# Binder Side Chains and Predicted Affinity for a Paracoccus NTP Transferase Domain-Containing Protein

The target is an NTP transferase domain-containing protein from Paracoccus.

Target sequence: MRLAIIVLAAGRSRRFGSRDKLRVPLEGRPVAQHVVRLLRGQPSAIRIVVLRDRRLAGMFRGFRVVRIDRAAQGLSLAAGLRAATRAGASHALVLLADMPRVTRADLRRILHGALTHPAMASAKTPMPPALIPRHLFPLALANRRDQGAGAILRQRPDLILHELAEAHLVDIDRPQDLVRLRPKAIAAGSAES

Starting binder sequence, the first baseline: MENERRRRALLKEIRLTIKALQEYEELLKKSGKSKESAEIFRRVRRYSLEMIDDLLEQLAAIQ

Predicted complex (target, then binder):
Amino acid sequence: MRLAIIVLAAGRSRRFGSRDKLRVPLEGRPVAQHVVRLLRGQPSAIRIVVLRDRRLAGMFRGFRVVRIDRAAQGLSLAAGLRAATRAGASHALVLLADMPRVTRADLRRILHGALTHPAMASAKTPMPPALIPRHLFPLALANRRDQGAGAILRQRPDLILHELAEAHLVDIDRPQDLVRLRPKAIAAGSAES
Amino acid sequence: MENERRRRALLKEIRLTIKALQEYEELLKKSGKSKESAEIFRRVRRYSLEMIDDLLEQLAAIQ
């Protein structure tokens, strides 16, 4: 298997005002860097990041950077898959930069399954991380606009769902989501506010 | 031996790509047709055929 990991980082920060949610600190690190640290457990993978804001590139050292002009899920995924294809990948693992709690064990579960089958994480509904074998790239590449990997893969009868902890699959959309992710050590006397 | 393993992998991928295209076509026959779904199918077919062509070239390059 020649694995490409595609980190999707081109989304909008509509509910963060003028801030980029991927740069906001979470436990002393920008949100996006939690995914970067996660990927140290996959040292041989081809690393691809799809982003809009070139200033994010500094957080993704060692990644192949794909820049896009529009924040559309289908366009971001397609750009990442084209880069994975040019890199000779046999599989693509799609991650979201705004999901900072995915663990190395979660990724090992998703990658442990049959390599001919698409796979997704699930906590009541299918979501990234998503594994796409190359023979299914045409289905995802044909989707141009408002749909991510989930919309294509959910229709596959051969989709493998990996039930993961809901707490691992939280995405950051609003500032309140950061409050929910603060560690329990805050309750042990860390300053509030 | 390396070449033979690579040949088997390429052939399997070609068969899986063809199967995925056929399954998608069957899915569209069961769901109602629209202008958007027809355009999406044409793109899926184009990308699938381009992939198969590339895989066949790689297969032909193995000695």
């Amino acid at each position: 298997m020649r694995l490409a990991i595609i980190v999707l980082a081109a989304g909008r920060s509509r509910r963060f005002g003028s801030r980029d949610k991927l740069r906001v600190p979470l436990e002393g690190r920008p949100v996006a860097q939690h995914v970067v640290r996660l990927l140290r457990g996959q040292p041989s993978a081809i690393r691809i990041v799809v982003l809009r804001d070139r200033r994010l590139a500094g957080m993704f050292r060692g990644f192949r950077v794909v820049r896009i002009d529009r924040a559309a899920q289908g366009l971001s995924l397609a750009a990442g898959l084209r880069a994975a294809t040019r890199a000779g990948a046999s599989h693509a693992l799609v991650l979201l930069a705004d999901m900072p709690r995915v663990t190395r064990a979660d990724l090992r579960r998703i990658l442990h399954g049959a390599l001919t089958h698409p796979a997704m994480a699930s906590a009541k509904t299918p979501m990234p991380p998503a594994l796409i074998p190359r023979h299914l790239f045409p289905l995802a590449l044909a989707n141009r606009r408002d749909q991510g990997a989930g919309a294509i893969l959910r229709q596959r009868p051969d989709l493998i769902l990996h039930e993961l902890a809901e707490a691992h699959l939280v995405d950051i959309d609003r500032p309140q989501d950061l409050v929910r992710l603060r560690p329990k050590a805050i309750a042990a006397g860390s300053a509030e506010s | 031996m390396e070449n033979e393993r690579r040949r088997r992998a390429l052939l399997k991928e070609i068969r899986l790509t063809i199967k995925a295209l056929q399954e998608y076509e069957e899915l569209l026959k069961k769901s109602g047709k629209s202008k958007e779904s027809a355009e999406i199918f044409r793109r899926v077919r184009r990308y699938s055929l381009e992939m198969i062509d590339d895989l066949l070239e790689q297969l032909a390059a193995i000695q």

All structures, contacts and effects on binding described here are computed, and no experiment has tested them.

## Thr116, His135 and the Pro138–Ala142 patch

The first candidate carries Leu16Ile and Ile40Met. In the baseline, Leu16 on binder helix 1 packs against the target's Thr116 and His135, while Ile40 on helix 2 makes only slight contact with the target's Ala142. Under Leu16Ile and Ile40Met, affinity for the target is predicted to go down sharply. Ile16 keeps His135 but loses Thr116, and Met40 gains packing on Ala142. The altered side-chain shape at 16 may fit this site less well, though the two mutations are not separated. The baseline stays.

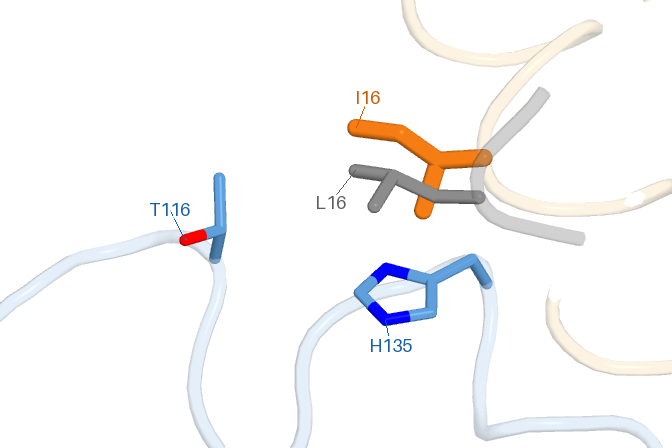
Close-up of Leu16Ile, with the old side chain in gray, the new one in orange, and the target's Thr116 and His135 in blue. In every panel, a dashed line is a polar contact in that particular model; only those that persist from model to model count as bonds in the text.

The next candidate combines Glu23Ser and Tyr47Val. Glu23, on helix 1, forms a salt bridge with the target's Arg156; Tyr47, on helix 2, packs on the target's Pro138, Leu141 and Ala142. Binding to the target under Glu23Ser and Tyr47Val is predicted to be badly impaired. Ser23 makes no lasting contact, and Val47 no longer reaches Ala142. Losing both a charge pair and an aromatic surface probably contributes, in unknown shares. The baseline is unchanged.

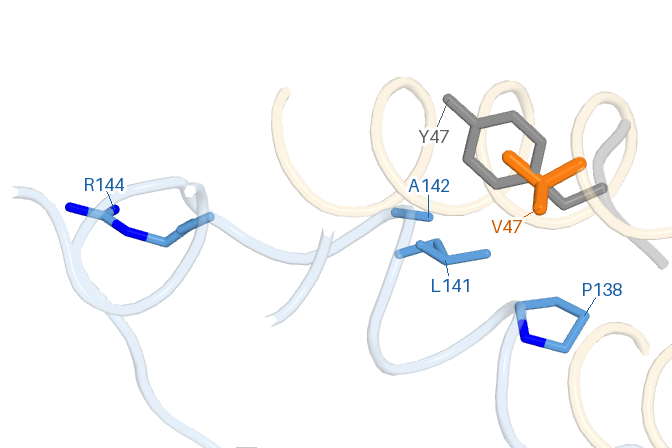
Close-up of Tyr47Val, with the target's Pro138, Leu141, Ala142 and Arg144.

Ala20Gln, Leu27Arg and Arg43Met come next. On helix 1, Ala20 lies at the edge of contact with the target's His135, Leu136 and Arg156, and Leu27 packs on its Gln155. On helix 2, Arg43 hydrogen-bonds to the backbone of the target's Ala142, despite lying near the like-charged Arg144. Checked in silico, this trio looks like a major binder downgrade. Gln20 gains a hydrogen bond to the backbone of His135 and packs on Leu136 and Leu139, but Arg27 finds no steady partner and Met43 only packs on Ala142. Methionine's side chain cannot replace arginine's hydrogen bond, a plausible part of the loss. The baseline stands.

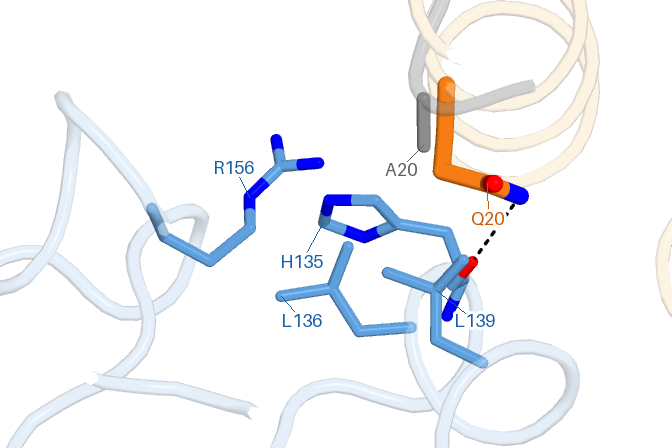
Close-up of Ala20Gln, with the target's His135, Leu136, Leu139 and Arg156.

The following candidate has two helix 2 mutations, Tyr47Trp and Met51Phe. Tyr47 covers the target's Pro138, Leu141 and Ala142, and Met51 packs on its Arg134 and Pro138. With both mutations, the binder may well bind the target far less avidly, according to the model. The predicted placement of this variant is too uncertain to read contacts from, so they cannot explain the result. Extra aromatic bulk may be hard to accommodate here. The baseline is kept.

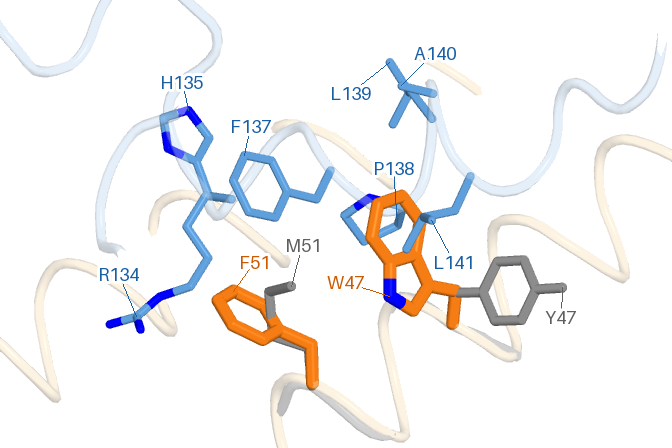
Close-up of Tyr47Trp and Met51Phe, with the variant laid onto the earlier design's pose and the target's Arg134, His135, Phe137, Pro138, Leu139, Ala140 and Leu141 drawn.

Another candidate joins Glu23Met, Val44Phe and Tyr47Arg. Glu23 pairs with the target's Arg156, Val44 on helix 2 packs on its Leu139 and Ala142, and Tyr47 covers Pro138, Leu141 and Ala142. The triple variant is predicted to be a far weaker binder than the baseline. It is modelled at a different place on the target: Met23 packs on Leu178, Val179 and Arg182, Phe44 on Phe16, Asp20 and Val24, and Arg47 on Arg15 and Phe16, with a hydrogen bond to the backbone of Arg15. A charged arginine probably suits the original nonpolar patch poorly, but no single mutation can be blamed. The baseline remains.

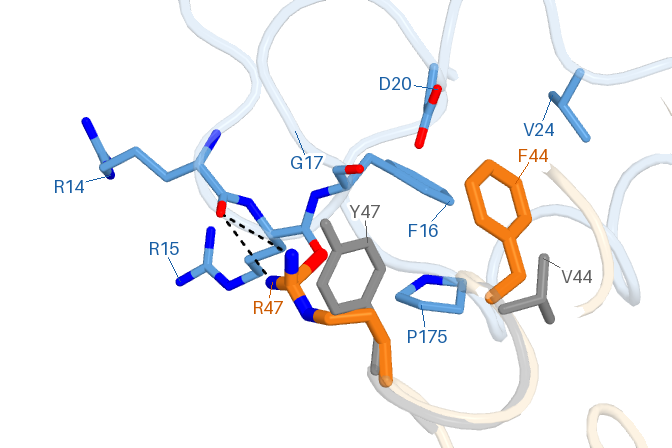
Close-up of Tyr47Arg and Val44Phe, with the old binder laid onto the new pose and the target's Arg14, Arg15, Phe16, Gly17, Asp20, Val24 and Pro175 drawn.

## The charged rim around Arg134 and Arg144

Glu13Gln, Arg46Lys and Ser48Ala are tried together. Glu13, on helix 1, forms a salt bridge with the target's Arg134. On helix 2, Arg46 sits near the like-charged Arg144 of the target, and Ser48 packs on its Pro138. Under these mutations, affinity for the target is predicted to hold steady. Gln13 has only marginal contact, Lys46 has none that lasts, and Ala48 keeps Pro138. Meanwhile, the binder's Glu36 pairs with Arg144 and its Asp54 with Arg134, so new charge pairs may offset the lost one. With no clear gain, the baseline is not replaced.

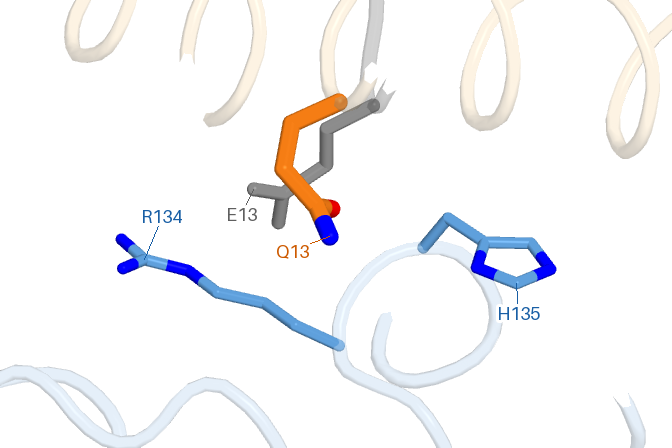
Close-up of Glu13Gln, with the target's Arg134 and His135.

Glu13Ser, Thr17Asp and Arg46Glu follow. Glu13 again starts with its Arg134 salt bridge, Thr17 on helix 1 is only close to the target's His135, and Arg46 faces Arg144 without a favorable contact. Binding to the target under this set is predicted to be severely impaired. Asp17 takes over the salt bridge to Arg134, yet Ser13 and Glu46 have no steady contacts. The binder also shifts, and Arg43 loses its hydrogen bond to Ala142. Restoring one charge pair apparently does not compensate for the wider rearrangement. The baseline holds.

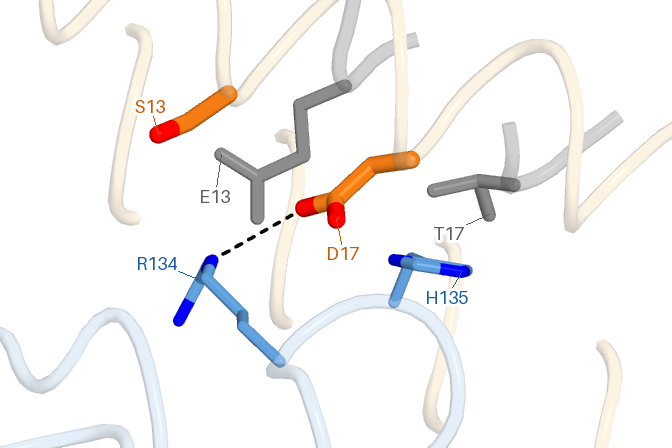
Close-up of Thr17Asp and Glu13Ser, with the target's Arg134 and His135.

## Around Leu139

The next pair is Tyr24Phe on helix 1 and Val44Ala on helix 2. Tyr24 packs on the target's Leu139, and Val44 on Leu139 and Ala142. Checked in silico, the pair looks like a binder upgrade. Phe24 and Ala44 both pack on Leu139, joined there by the binder's Phe41, although the Glu13 salt bridge and the packing of Leu27 on Gln155 disappear. Phenylalanine keeps the aromatic ring without a hydroxyl, which may suit greasy Leu139; the share owed to Ala44 is unknown. Both mutations enter the new baseline.

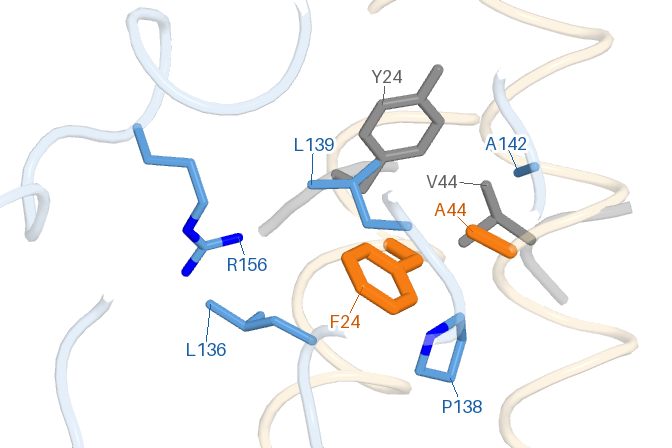
Close-up of Val44Ala and Tyr24Phe, with the target's Leu136, Pro138, Leu139, Ala142 and Arg156.

On that baseline, Ala20Tyr is paired with Glu36Asp. Ala20 now packs on the target's His135, while Glu36 on helix 2 has no steady target contact. With Ala20Tyr and Glu36Asp, the binder may well bind the target much less avidly, by the model's estimate. Tyr20 touches more of the target, namely His135, Leu136 and Arg156, while Asp36 still touches nothing steadily. Tyrosine's bulk may strain a place that alanine fits, though the contacts do not show this. The baseline is retained.

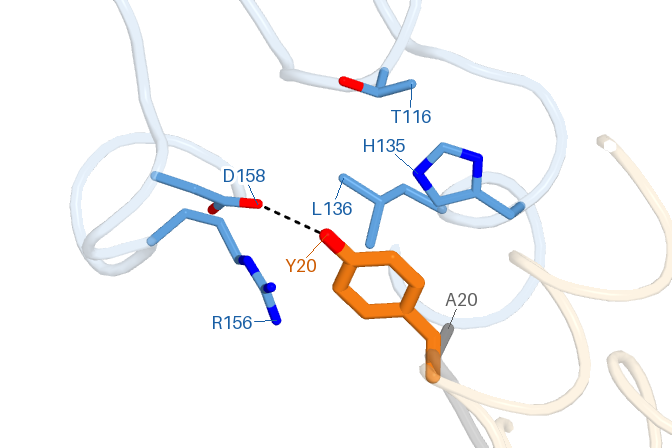
Close-up of Ala20Tyr, with the target's Thr116, His135, Leu136, Arg156 and Asp158.

Glu25Lys, Leu27Lys and Ile40Gln are then combined. Glu25 and Leu27, both on helix 1, have no steady target contact in this baseline, and Ile40 only grazes the target's Leu139 and Ala142. The triple variant is predicted to be a stronger binder than the baseline. Lys27 packs on Gln155 and hydrogen-bonds to its backbone, and Gln40 packs on Ala142; Lys25 remains without contact. The Glu13 salt bridge to Arg134 returns, and Phe24 reaches Ile152. Polar side chains probably suit the rim at 27 and 40, but the gain belongs to the set. All three mutations join the baseline.

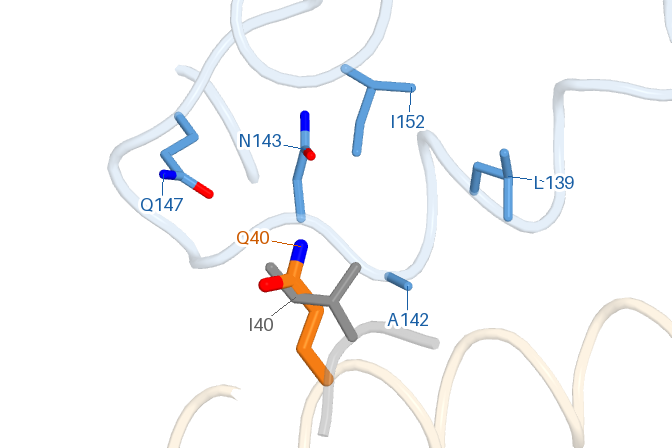
Close-up of Ile40Gln, with the target's Leu139, Ala142, Asn143, Gln147 and Ile152.

## Between Ala142 and Arg134

Three helix 2 mutations come next: Gln40Thr, Ala44Val and Met51Phe. Gln40 packs on the target's Ala142, Ala44 lies loosely near Pro138, Leu139 and Ala142, and Met51 packs on Arg134 and Pro138. Under this set, affinity for the target is predicted to go down strongly. Val44 does pack on Leu139 and Ala142, but the shorter Thr40 barely reaches Ala142, Phe51 loses Pro138, and Phe24 loses Ile152. Rigid Phe51 may fit less well than flexible methionine, though its effect is not isolated. The baseline stays.

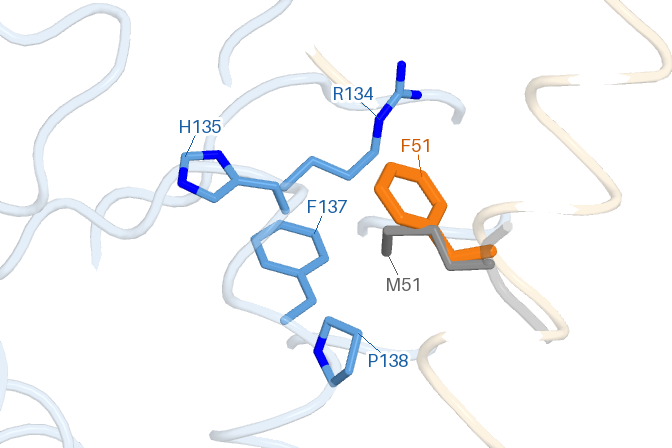
Close-up of Met51Phe, with the target's Arg134, His135, Phe137 and Pro138.

Glu23Tyr and Glu36Asp follow. In the current baseline, Glu23 pairs with the target's Arg156 and Glu36 with its Arg144. Binding to the target under Glu23Tyr and Glu36Asp is predicted to be heavily impaired. Tyr23 packs on Arg156 and hydrogen-bonds to the backbone of Gln155, while Asp36 pairs with Arg145 instead. Tyrosine lacks the negative charge that matches Arg156, a likely cost, and the Glu13–Arg134 salt bridge is lost too. The baseline is unaltered.

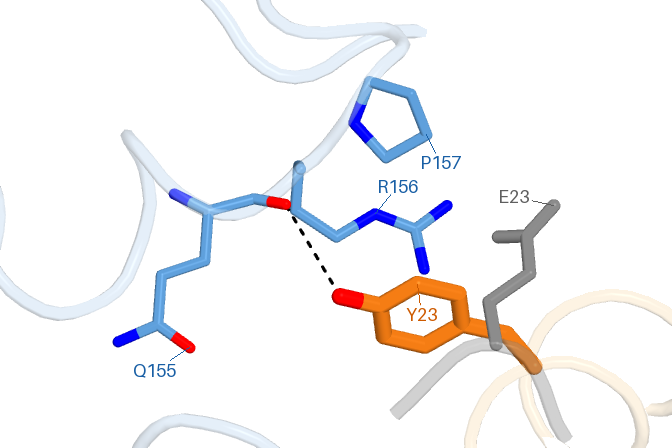
Close-up of Glu23Tyr, with the target's Gln155, Arg156 and Pro157.

Leu16Gln and Ala44Ile form another candidate. Leu16 packs on the target's Thr116 and His135; Ala44 has loose contact with Pro138, Leu139 and Ala142. Checked in silico, this pair looks like a steep binder downgrade. Gln16 keeps only His135. Ile44 packs on Leu139 and Ala142, but Phe24 loses Leu139. A polar side chain at 16 and added bulk at 44 are both plausible causes. The baseline persists.

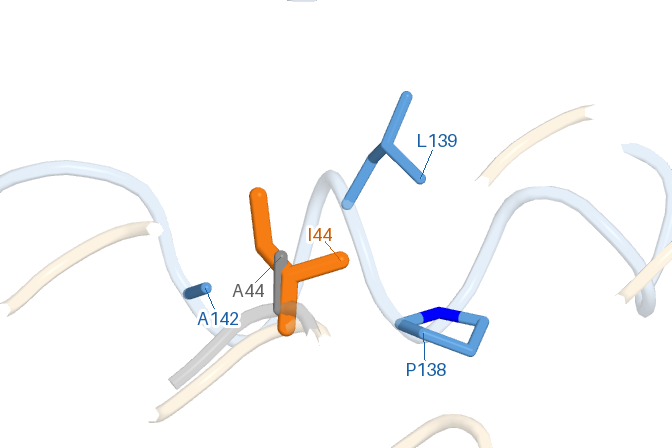
Close-up of Ala44Ile, with the target's Pro138, Leu139 and Ala142.

Glu13Lys, Leu21Arg and Met51Ile are tested together. Glu13 pairs with the target's Arg134, Leu21 on helix 1 sits at the margin of Leu139, and Met51 packs on Arg134 and Pro138. With these mutations, the binder may well bind the target far less avidly, the model suggests. It is placed elsewhere on the target, with Lys13 on Phe16 and Gly17, Ile51 on Val24, Pro25 and Leu178, and Arg21 without steady contact. At the original site, Lys13 would probably repel Arg134. The baseline is kept.

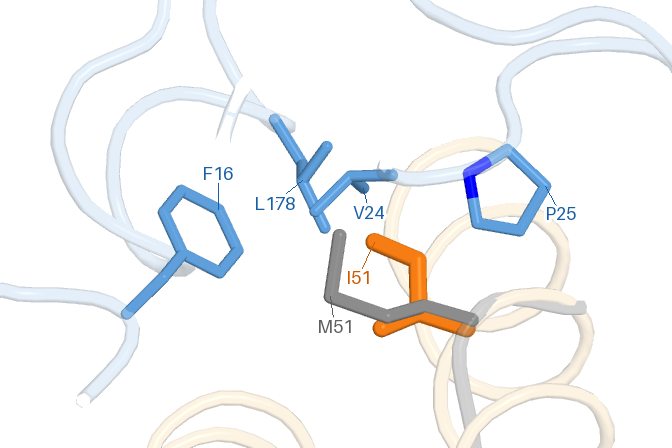
Close-up of Met51Ile, with the old binder laid onto the new pose and the target's Phe16, Val24, Pro25 and Leu178 drawn.

Phe24Tyr, Arg43Phe and Met51Glu make up the next candidate. Phe24 packs on the target's Leu139 and Ile152, Arg43 packs on Ala142 and hydrogen-bonds to its backbone, and Met51 packs on Arg134 and Pro138. The variant is predicted to be a much weaker binder than the baseline. Glu51 gains a salt bridge with Arg134, but Glu13 loses its own. Tyr24 no longer reaches Ile152, and Phe43 only packs on Ala142, since its side chain cannot hydrogen-bond. That missing bond may matter, among several changes. The baseline stands.

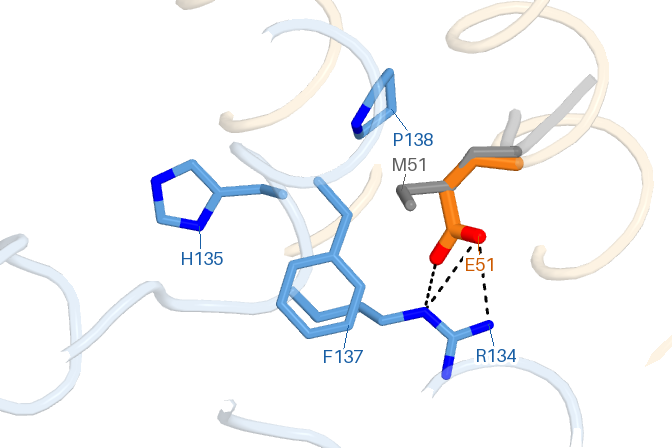
Close-up of Met51Glu, with the target's Arg134, His135, Phe137 and Pro138.

The best design overall is therefore the candidate that added Glu25Lys, Leu27Lys and Ile40Gln to Tyr24Phe and Val44Ala. It is predicted to bind far more strongly than the starting design.

Final binder sequence: MENERRRRALLKEIRLTIKALQEFKEKLKKSGKSKESAEQFRRARRYSLEMIDDLLEQLAAIQ

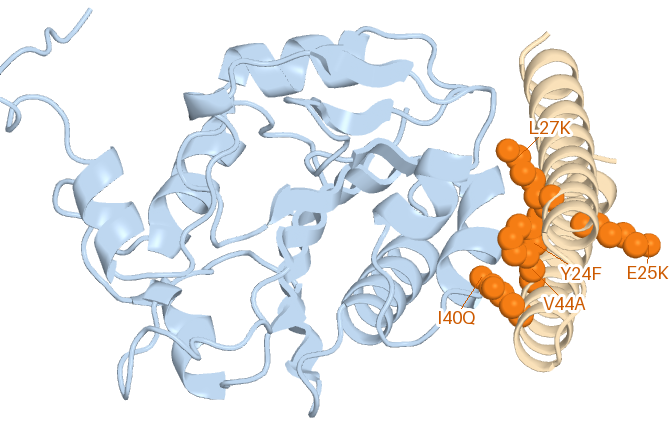
The whole final complex, with the target in pale blue, the binder in pale orange, and the side chains that differ from the start shown as orange spheres.

## What this target wants from a binder

The predictions favor a nonpolar center framed by matched charges. At the center, binder positions 16, 24, 47 and 51 carry the packing: leucine at 16, phenylalanine at 24, tyrosine at 47 and methionine at 51. Every replacement tried at 16, 47 or 51 falls in a much weaker candidate, always alongside other mutations. Small alanine is favored at 20 and 44; larger side chains there add contacts without a predicted benefit.

Around the rim, the target's arginines favor acidic partners. Glu23 facing Arg156 looks worth keeping, as all three substitutes appear in poor candidates. Glu13 facing Arg134 is less clear-cut, since glutamine is tolerated when other charge pairs form, and an acid moved to 17 or 51 does not rescue its candidate. Arg43 appears valuable for its hydrogen bond to the backbone of Ala142, which neither methionine nor phenylalanine replaces. Lysine at 27 and glutamine at 40 also look favorable, though they arrived together.

What to avoid, on these predictions, is positive charge at 13 or 47, extra bulk at 20 or 44, and trading a well-placed contact for a new one nearby. Because nearly all these lessons come from combined mutations, they are best treated as leads for single-mutation tests.